Interviewer: The target is the molybdopterin synthase catalytic subunit from Actinomycetota: MSAVKRAAVVDEPLDAASHSALVEGPGLGAVVTFCGVVRNHDQDRHVVRLDYEAHPTAETVLRRLVEDCLTRHPADAVAVSHRYGSLTVGDPAFVVAVSSAHRREAFDCAEAIVEVVKTELPMWKHQTFGDGTSEWVASA

The starting binder is a nanobody of 116 residues: EVQLQASGGGLVQAGGSLRLSCAASRSISDILVAGWYRQAPGKQRELVASINFYGTTNYPDSVKGRFAISRDNAENTVYLQMNSLKPEDTAVYYCNTLWTGIENFWGQGTQVTVSS

This is the structural model for those sequences.
Amino acid sequence: MSAVKRAAVVDEPLDAASHSALVEGPGLGAVVTFCGVVRNHDQDRHVVRLDYEAHPTAETVLRRLVEDCLTRHPADAVAVSHRYGSLTVGDPAFVVAVSSAHRREAFDCAEAIVEVVKTELPMWKHQTFGDGTSEWVASA
Amino acid sequence: EVQLQASGGGLVQAGGSLRLSCAASRSISDILVAGWYRQAPGKQRELVASINFYGTTNYPDSVKGRFAISRDNAENTVYLQMNSLKPEDTAVYYCNTLWTGIENFWGQGTQVTVSS
Repeated sequence: MSAVKRAAVVDEPLDAASHSALVEGPGLGAVVTFCGVVRNHDQDRHVVRLDYEAHPTAETVLRRLVEDCLTRHPADAVAVSHRYGSLTVGDPAFVVAVSSAHRREAFDCAEAIVEVVKTELPMWKHQTFGDGTSEWVASA
Repeated sequence: EVQLQASGGGLVQAGGSLRLSCAASRSISDILVAGWYRQAPGKQRELVASINFYGTTNYPDSVKGRFAISRDNAENTVYLQMNSLKPEDTAVYYCNTLWTGIENFWGQGTQVTVSS
């Protein structure tokens, strides 16, 4: 049975509670959930919209990154999603849920996944600011 | 680290054209997105053209139809063709390209001055 319950790069709204539910199970006393949401500021500039784009391999890379993290930081179940497309302030862009029998394992795995995805997932975003200007950033 | 060198700026009369070049120190065949930006004194840097991995281009309304971005993977170079230039296009122009796992940074720009 695979520990990876979900590894998806999708153009759909994400829900943190549904990811937590995917990793629940008898004997799993710890669930850690991380939710990366669109903020209204970046570098002291007011952000009004954020458009994510993804490389065609992004979902395959996401699954590989998660599997690699599980090798180094074992946990019982993991559900991960990153959204692409048009997002506004407060929208979840990235959700990670990890479960294990004990909390240290869940925290360690969740942290590893969050960090590696931010640096290695081939996604980029177009930030549009309140003054109508915009820029591209290579950060998941 | 990636070095980006923007060139091709200069003085041109309104209605004229210029072609800017951005030479990269590494292959651009696997870039996620390339962009041209400009900054006039006292203003925020603004995106004026981009081309992504899929070849999709993006332009703000202020330059749409006048500017065209392209890339040449064999020369590791991204270009900006600027036509029908206006005095309000006067700025320092910068290029930036994004790769997975490489931080976005700004190199030297090239001055474009459009006289009326």

Where do they meet?

Designer: Mainly at the target strands carrying W124 and W136. Binder L32 and V33 in CDR1 rest against target W124, while binder V33, L47, S50 and L98 gather around target W136. CDR2 also reaches the target stretch from E53 to P56, and the binder's framework Y37 hydrogen-bonds to the backbone of target W136. Numbering is sequential along each chain, not an antibody scheme. Every structure and outcome here comes from computation, with nothing measured in an experiment.

Interviewer: What do V33F and N104I do to the starting binder?

Designer: The design ranks far lower. Binder V33 normally touches both target tryptophans, while N104 in CDR3 has no regular partner. After the edits, the binder cannot be placed reliably. A phenyl ring may be too bulky for the valine's space, but the two edits aren't separated.

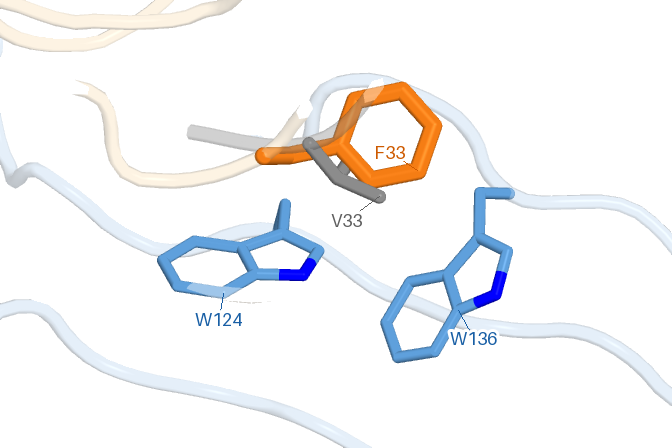
Binder V33F near target W124 and W136, with the old side chain gray, the new one orange and target residues blue. Dashes in these pictures mark polar contacts in a single prediction; only those that persist from model to model count as bonds in the text.

Interviewer: What about L98M with G101S, both in CDR3?

Designer: The modelled interaction gets weaker. Binder L98 lies against target W136, V137 and A138, and methionine trades A138 for W124. Serine gives up the glycine's faint touch on target T119. Binder I102 picks up that threonine, but binder T100 leaves target E120 and P122, suggesting a shifted loop. The start remains the running best.

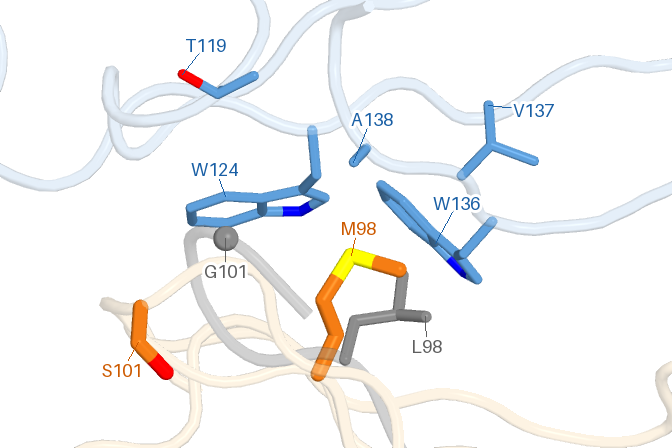
Binder L98M and G101S with target T119, W124, W136, V137 and A138.

Interviewer: And L98I with I102Q, in the same loop?

Designer: This design ranks higher and becomes the running best, so both edits carry forward. Binder I98 keeps the leucine's partners. Binder I102 has no lasting contact, whereas glutamine nestles against target T119 and A138 and hydrogen-bonds to the backbone of L121, M123 and S139. An amide can both donate and accept hydrogen bonds, which suits exposed backbone. That plausibly outweighs binder T100 losing target E120 and P122, although isoleucine may contribute too.

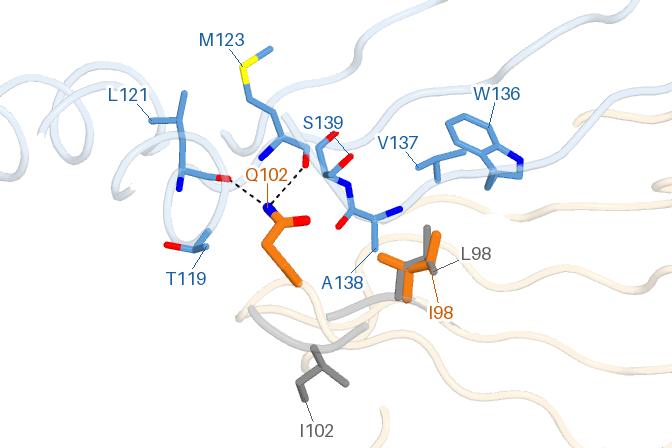
Binder I102Q and L98I with target T119, L121, M123 and W136 through S139.

Interviewer: How do Y54R and T56I fare in CDR2?

Designer: They rank far lower, and the model finds no dependable arrangement. Binder Y54 ordinarily leans on target P56 and hydrogen-bonds to the backbone of A54, while binder T56 has no stable contact. Exchanging a ring that suits proline for a flexible, charged chain is the likelier cause, though that is an inference.

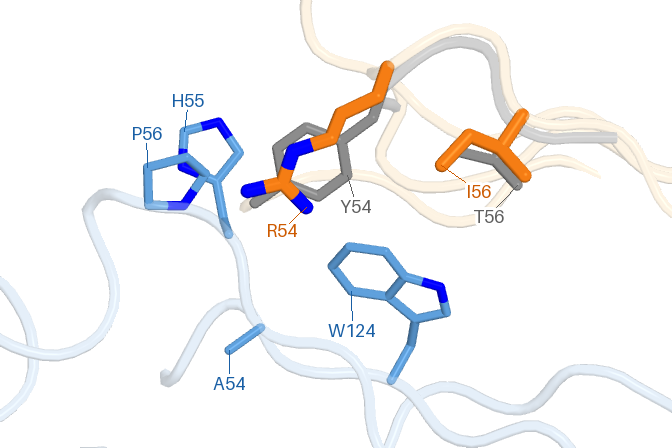
Binder Y54R and T56I beside target A54, H55, P56 and W124.

Interviewer: What happens with V33M and G101N?

Designer: The modelled interaction weakens. Methionine still meets both target tryptophans, and asparagine, like glycine, only grazes target T119. Nearby, binder N52 gains contact with target W124 as binder F53 loses it. The longer side chain at 33 may disturb its neighbours, but G101N could share the cost.

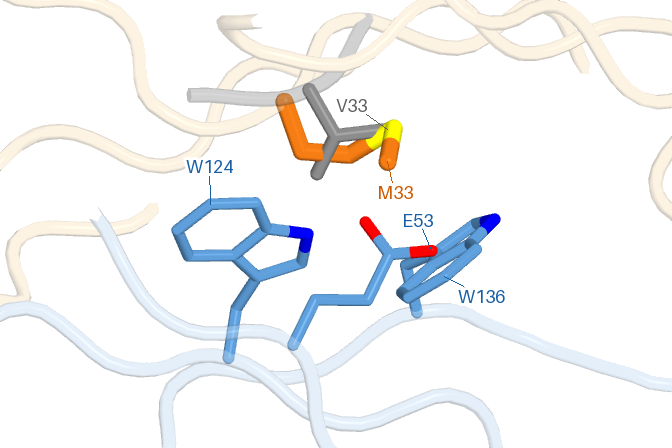
Binder V33M with target E53, W124 and W136.

Interviewer: And V33T by itself?

Designer: It ranks far lower, with no trustworthy placement on the target. Threonine has nearly valine's shape, with a hydroxyl replacing a methyl group. This single edit therefore suggests that the spot against target W124 and W136 needs a nonpolar surface, perhaps because a buried hydroxyl gives up water without finding another partner.

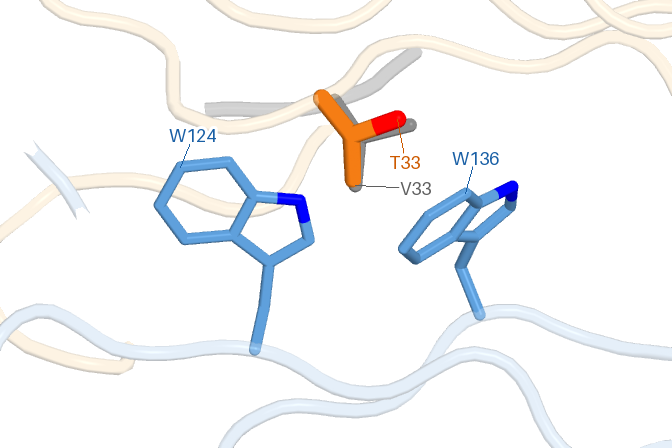
Binder V33T next to target W124 and W136.

Interviewer: What comes of L32M in CDR1 with N52F in CDR2?

Designer: The modelled interaction gets much weaker, and the binder's position becomes uncertain. In the running best, binder L32 touches target W124 and binder N52 hydrogen-bonds to target E53. Phenylalanine cannot make that bond and needs more room, but this design alone cannot assign the loss.

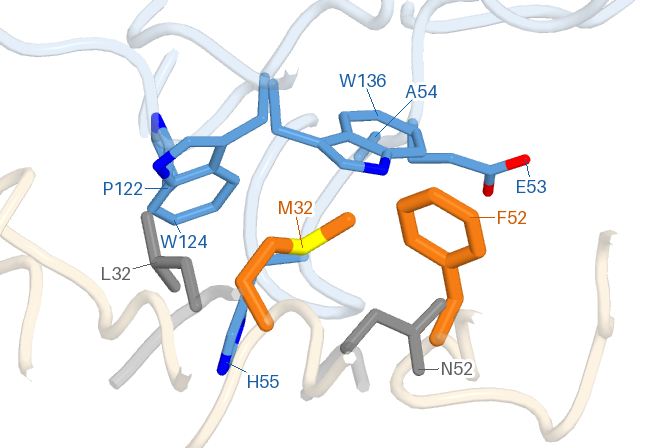
Binder L32M and N52F with target E53, A54, H55, P122, W124 and W136.

Interviewer: Suppose the edits are S50R and Y54R?

Designer: That design ranks far lower and yields no reliable complex. Binder S50 sits against target W136 and hydrogen-bonds to it, a close fit that arginine probably overfills. The tyrosine that meets target A54 and P56 is gone as well, so either edit could be responsible.

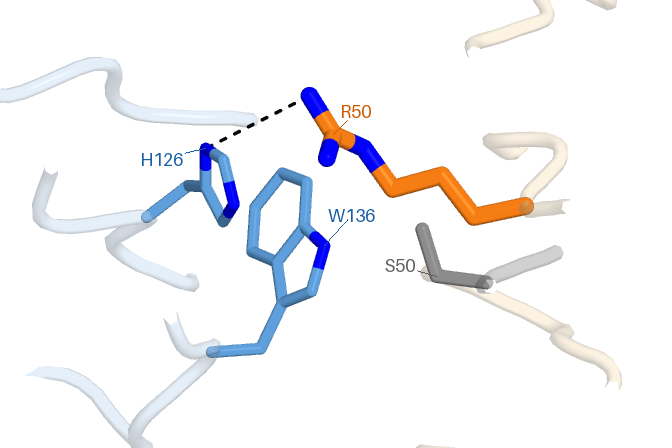
Binder S50R near target H126 and W136.

Interviewer: How about Y54L with Q102Y?

Designer: The modelled interaction is far weaker. Leucine keeps neither of binder Y54's contacts, with target A54 and P56. Binder Y102 touches target K118, T119 and A138 through A140, bonding to the backbone of K118 and A140, but the glutamine's hydrogen bonds disappear. So does a salt bridge from binder R45 to target E135. The new contacts apparently don't make up for those lost.

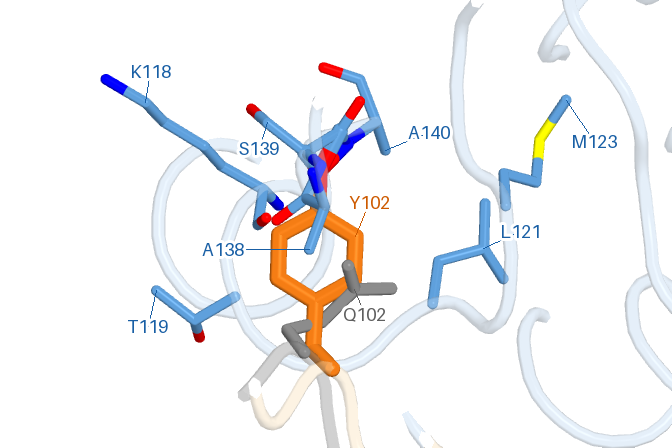
Binder Q102Y with target K118, T119, L121, M123 and A138 through A140.

Interviewer: What do V33I and Y54F give?

Designer: A design that ranks lower. Isoleucine keeps both target tryptophans and adds V137 and A138. Phenylalanine, lacking the hydroxyl, loses the bond to target A54 and moves from P56 to E53 and W124. Binder N52 and T56 gain target W136, and binder T100 gains target H55. However, binder Y37 loses target E135 and W136, and binder R45 loses its salt bridge. The nanobody seems to shift at the framework's expense.

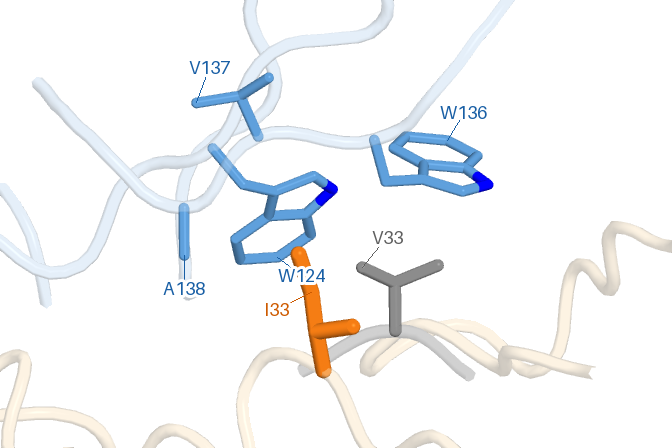
Binder V33I among target W124, W136, V137 and A138.

Interviewer: And F53I together with I98V?

Designer: The ranking is about level, so neither edit is kept. Binder I53 holds target H55 and W124 but lacks the phenylalanine's contact with P56. Binder V98 retains target A138 and lets go of W136 and V137. Smaller hydrophobic residues appear tolerable here, unless the edits offset each other.

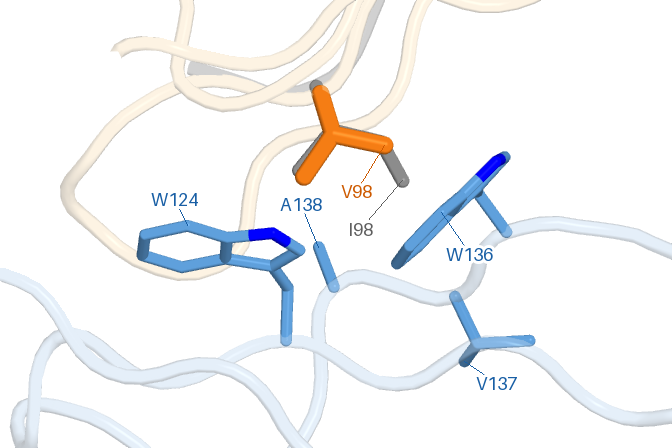
Binder I98V with target W124, W136, V137 and A138.

Interviewer: What does I98Y do alone?

Designer: It makes the modelled interaction far weaker. Tyrosine keeps target A138 and loses W136 and V137, while binder L47 and Y54 gain contacts with target S134 and A54, respectively. Valine loses the same partners in a design that holds level, so those losses don't explain this result. A large, rigid ring may simply fit badly.

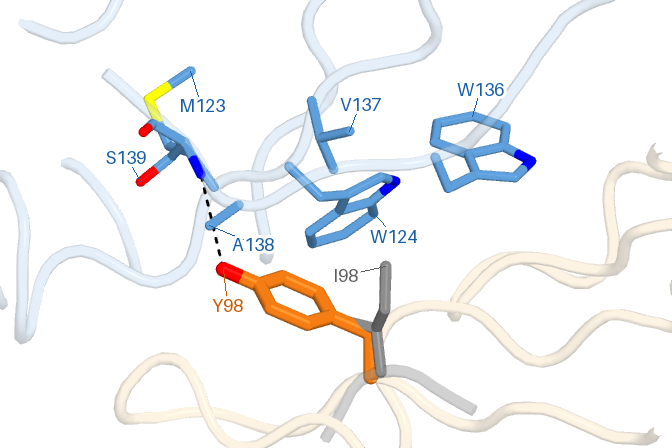
Binder I98Y with target M123, W124 and W136 through S139.

Interviewer: And L32M alone?

Designer: The modelled interaction is essentially unchanged, and leucine stays. Methionine preserves the contact with target W124 and adds P122, without evident benefit. This points to N52F as the main problem in the earlier pairing.

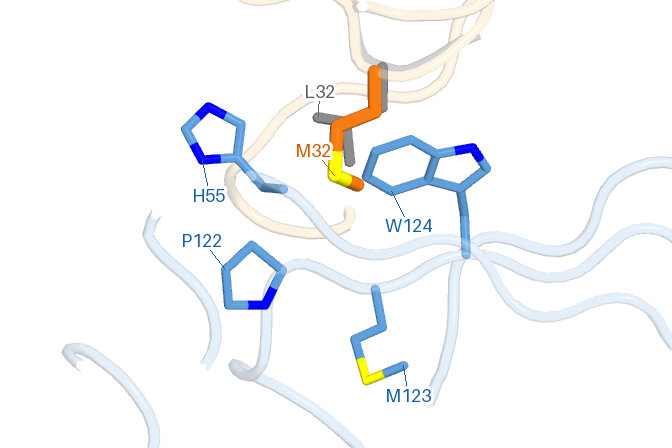
Binder L32M beside target H55, P122, M123 and W124.

Interviewer: Where does V33N with S50A land?

Designer: It ranks lower than the running best. Asparagine still touches both target tryptophans. Alanine stays against target W136 but cannot form the serine's hydrogen bond, and binder N52 gains target W124. Either the missing bond or polarity at 33 could matter. The drop is smaller than for V33T, so polarity alone doesn't account for that position's behaviour.

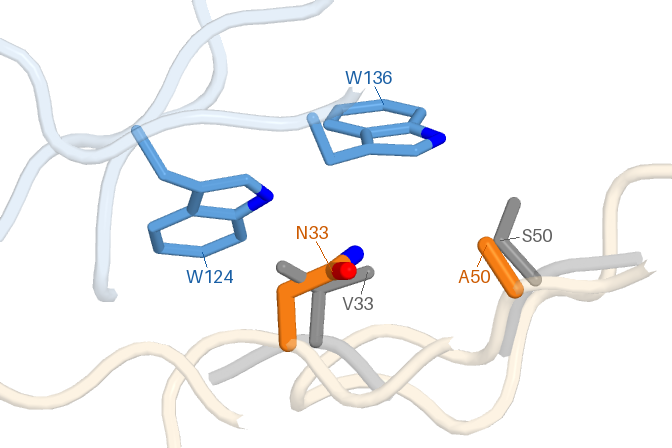
Binder V33N and S50A with target W124 and W136.

Interviewer: What about L32N with I98Y?

Designer: The design ranks far lower, leaving no credible pose to inspect. It replaces the binder's leucine on target W124 and its isoleucine on target W136, V137 and A138. Since I98Y causes a large drop alone, this says little about asparagine at 32.

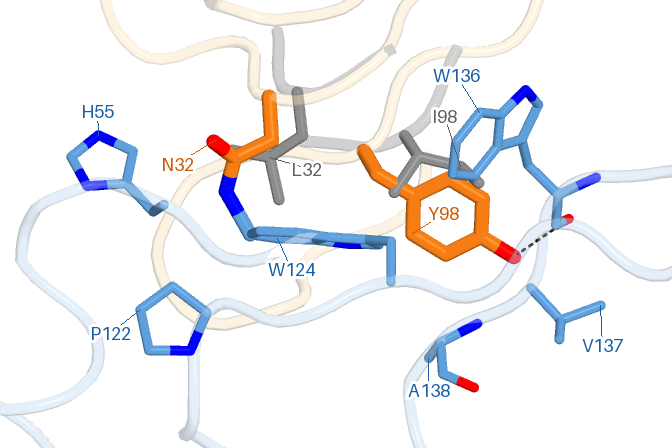
Binder I98Y and L32N with target H55, P122, W124 and W136 through A138.

Interviewer: How do F53L and G101S fare?

Designer: The modelled interaction gets stronger, and both edits join the running best. Binder L53 keeps target H55 and W124 while dropping P56, and binder S101 loses the glycine's light brush with target T119. These contacts don't explain the gain. G101S also appears in a design that ranks lower, but neither edit is tested alone, so the credit stays with the pair.

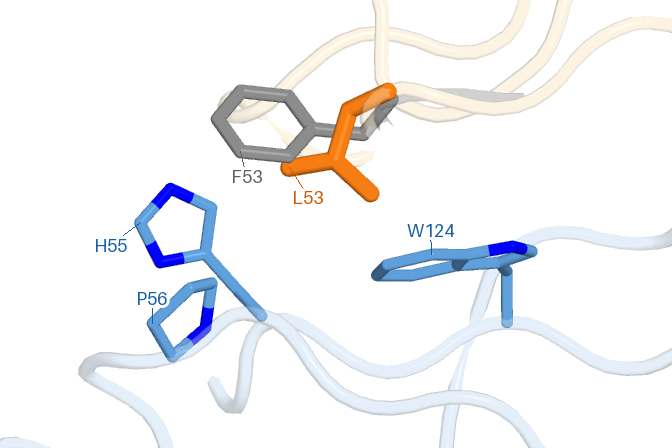
Binder F53L near target H55, P56 and W124.

Interviewer: What happens with T100Y in CDR3?

Designer: It ranks higher and is carried forward. Binder T100 only skims target H55, whereas tyrosine lies against target H55 and P122 and hydrogen-bonds to T57. The gain belongs to this edit, probably because the ring covers surface that threonine leaves open while its hydroxyl reaches a polar partner.

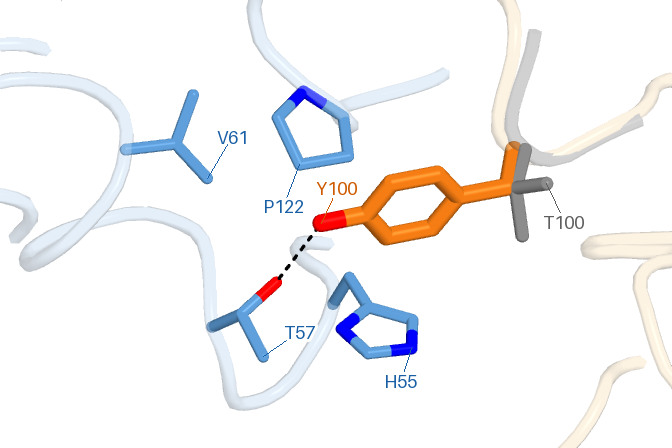
Binder T100Y with target H55, T57, V61 and P122.

Interviewer: And S50R by itself?

Designer: The modelled interaction becomes much weaker, and the binder has no convincing placement. Serine's close, hydrogen-bonded fit against target W136 probably leaves no room for a long, charged side chain. Here S50R does the damage without Y54R, and serine stays.

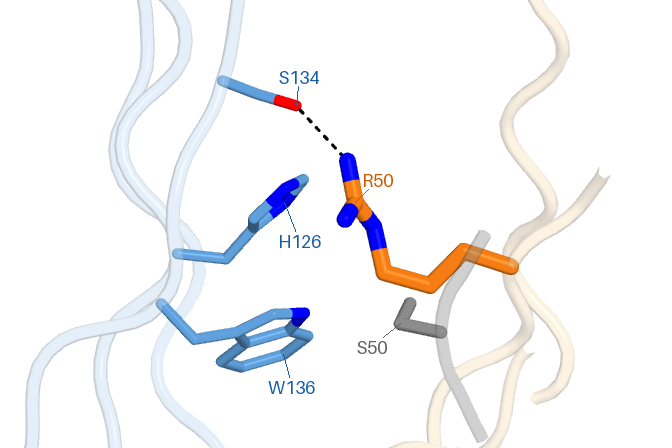
Binder S50R with target H126, S134 and W136.

Interviewer: Which design ranks highest overall?

Designer: The one carrying F53L, L98I, T100Y, G101S and I102Q. It ranks far higher than the start, and its interface is predicted with confidence. Its sequence is: EVQLQASGGGLVQAGGSLRLSCAASRSISDILVAGWYRQAPGKQRELVASINLYGTTNYPDSVKGRFAISRDNAENTVYLQMNSLKPEDTAVYYCNTIWYSQENFWGQGTQVTVSS

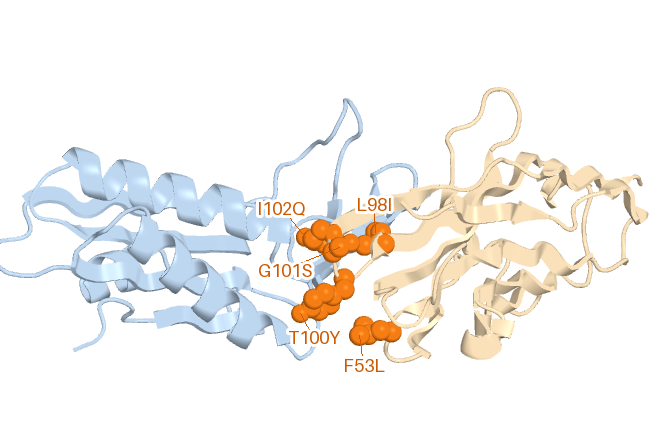
The whole final complex, with the target pale blue, the binder pale orange and side chains that differ from the start as orange spheres.

Interviewer: So what does this target want from a binder?

Designer: The predictions favor a compact, mostly nonpolar surface against target W124 and W136. On the binder, that means valine at 33, a small hydrogen-bonding serine at 50, a branched aliphatic residue such as isoleucine at 98, and leucine or methionine at 32.

Around that core, they favor side chains with specific partners. Binder N52 bonds to target E53, binder L53 covers target H55 and W124, and binder Y54 engages target A54 and P56. In CDR3, binder Y100 reaches target H55, T57 and P122, while binder Q102, in the final design, bonds to the backbone of target L121 and M123. The binder's framework Y37, E46 and L47 line the target strand from T133 to W136.

The clearest things to avoid in the binder are threonine at 33, arginine at 50 and tyrosine at 98, followed by phenylalanine at 52. Every design that replaces V33 or Y54 ranks lower, although the Y54 edits always come with another. The predictions favor preserving the close fit at the tryptophans and adding hydrogen bonds and ring contacts around its edge.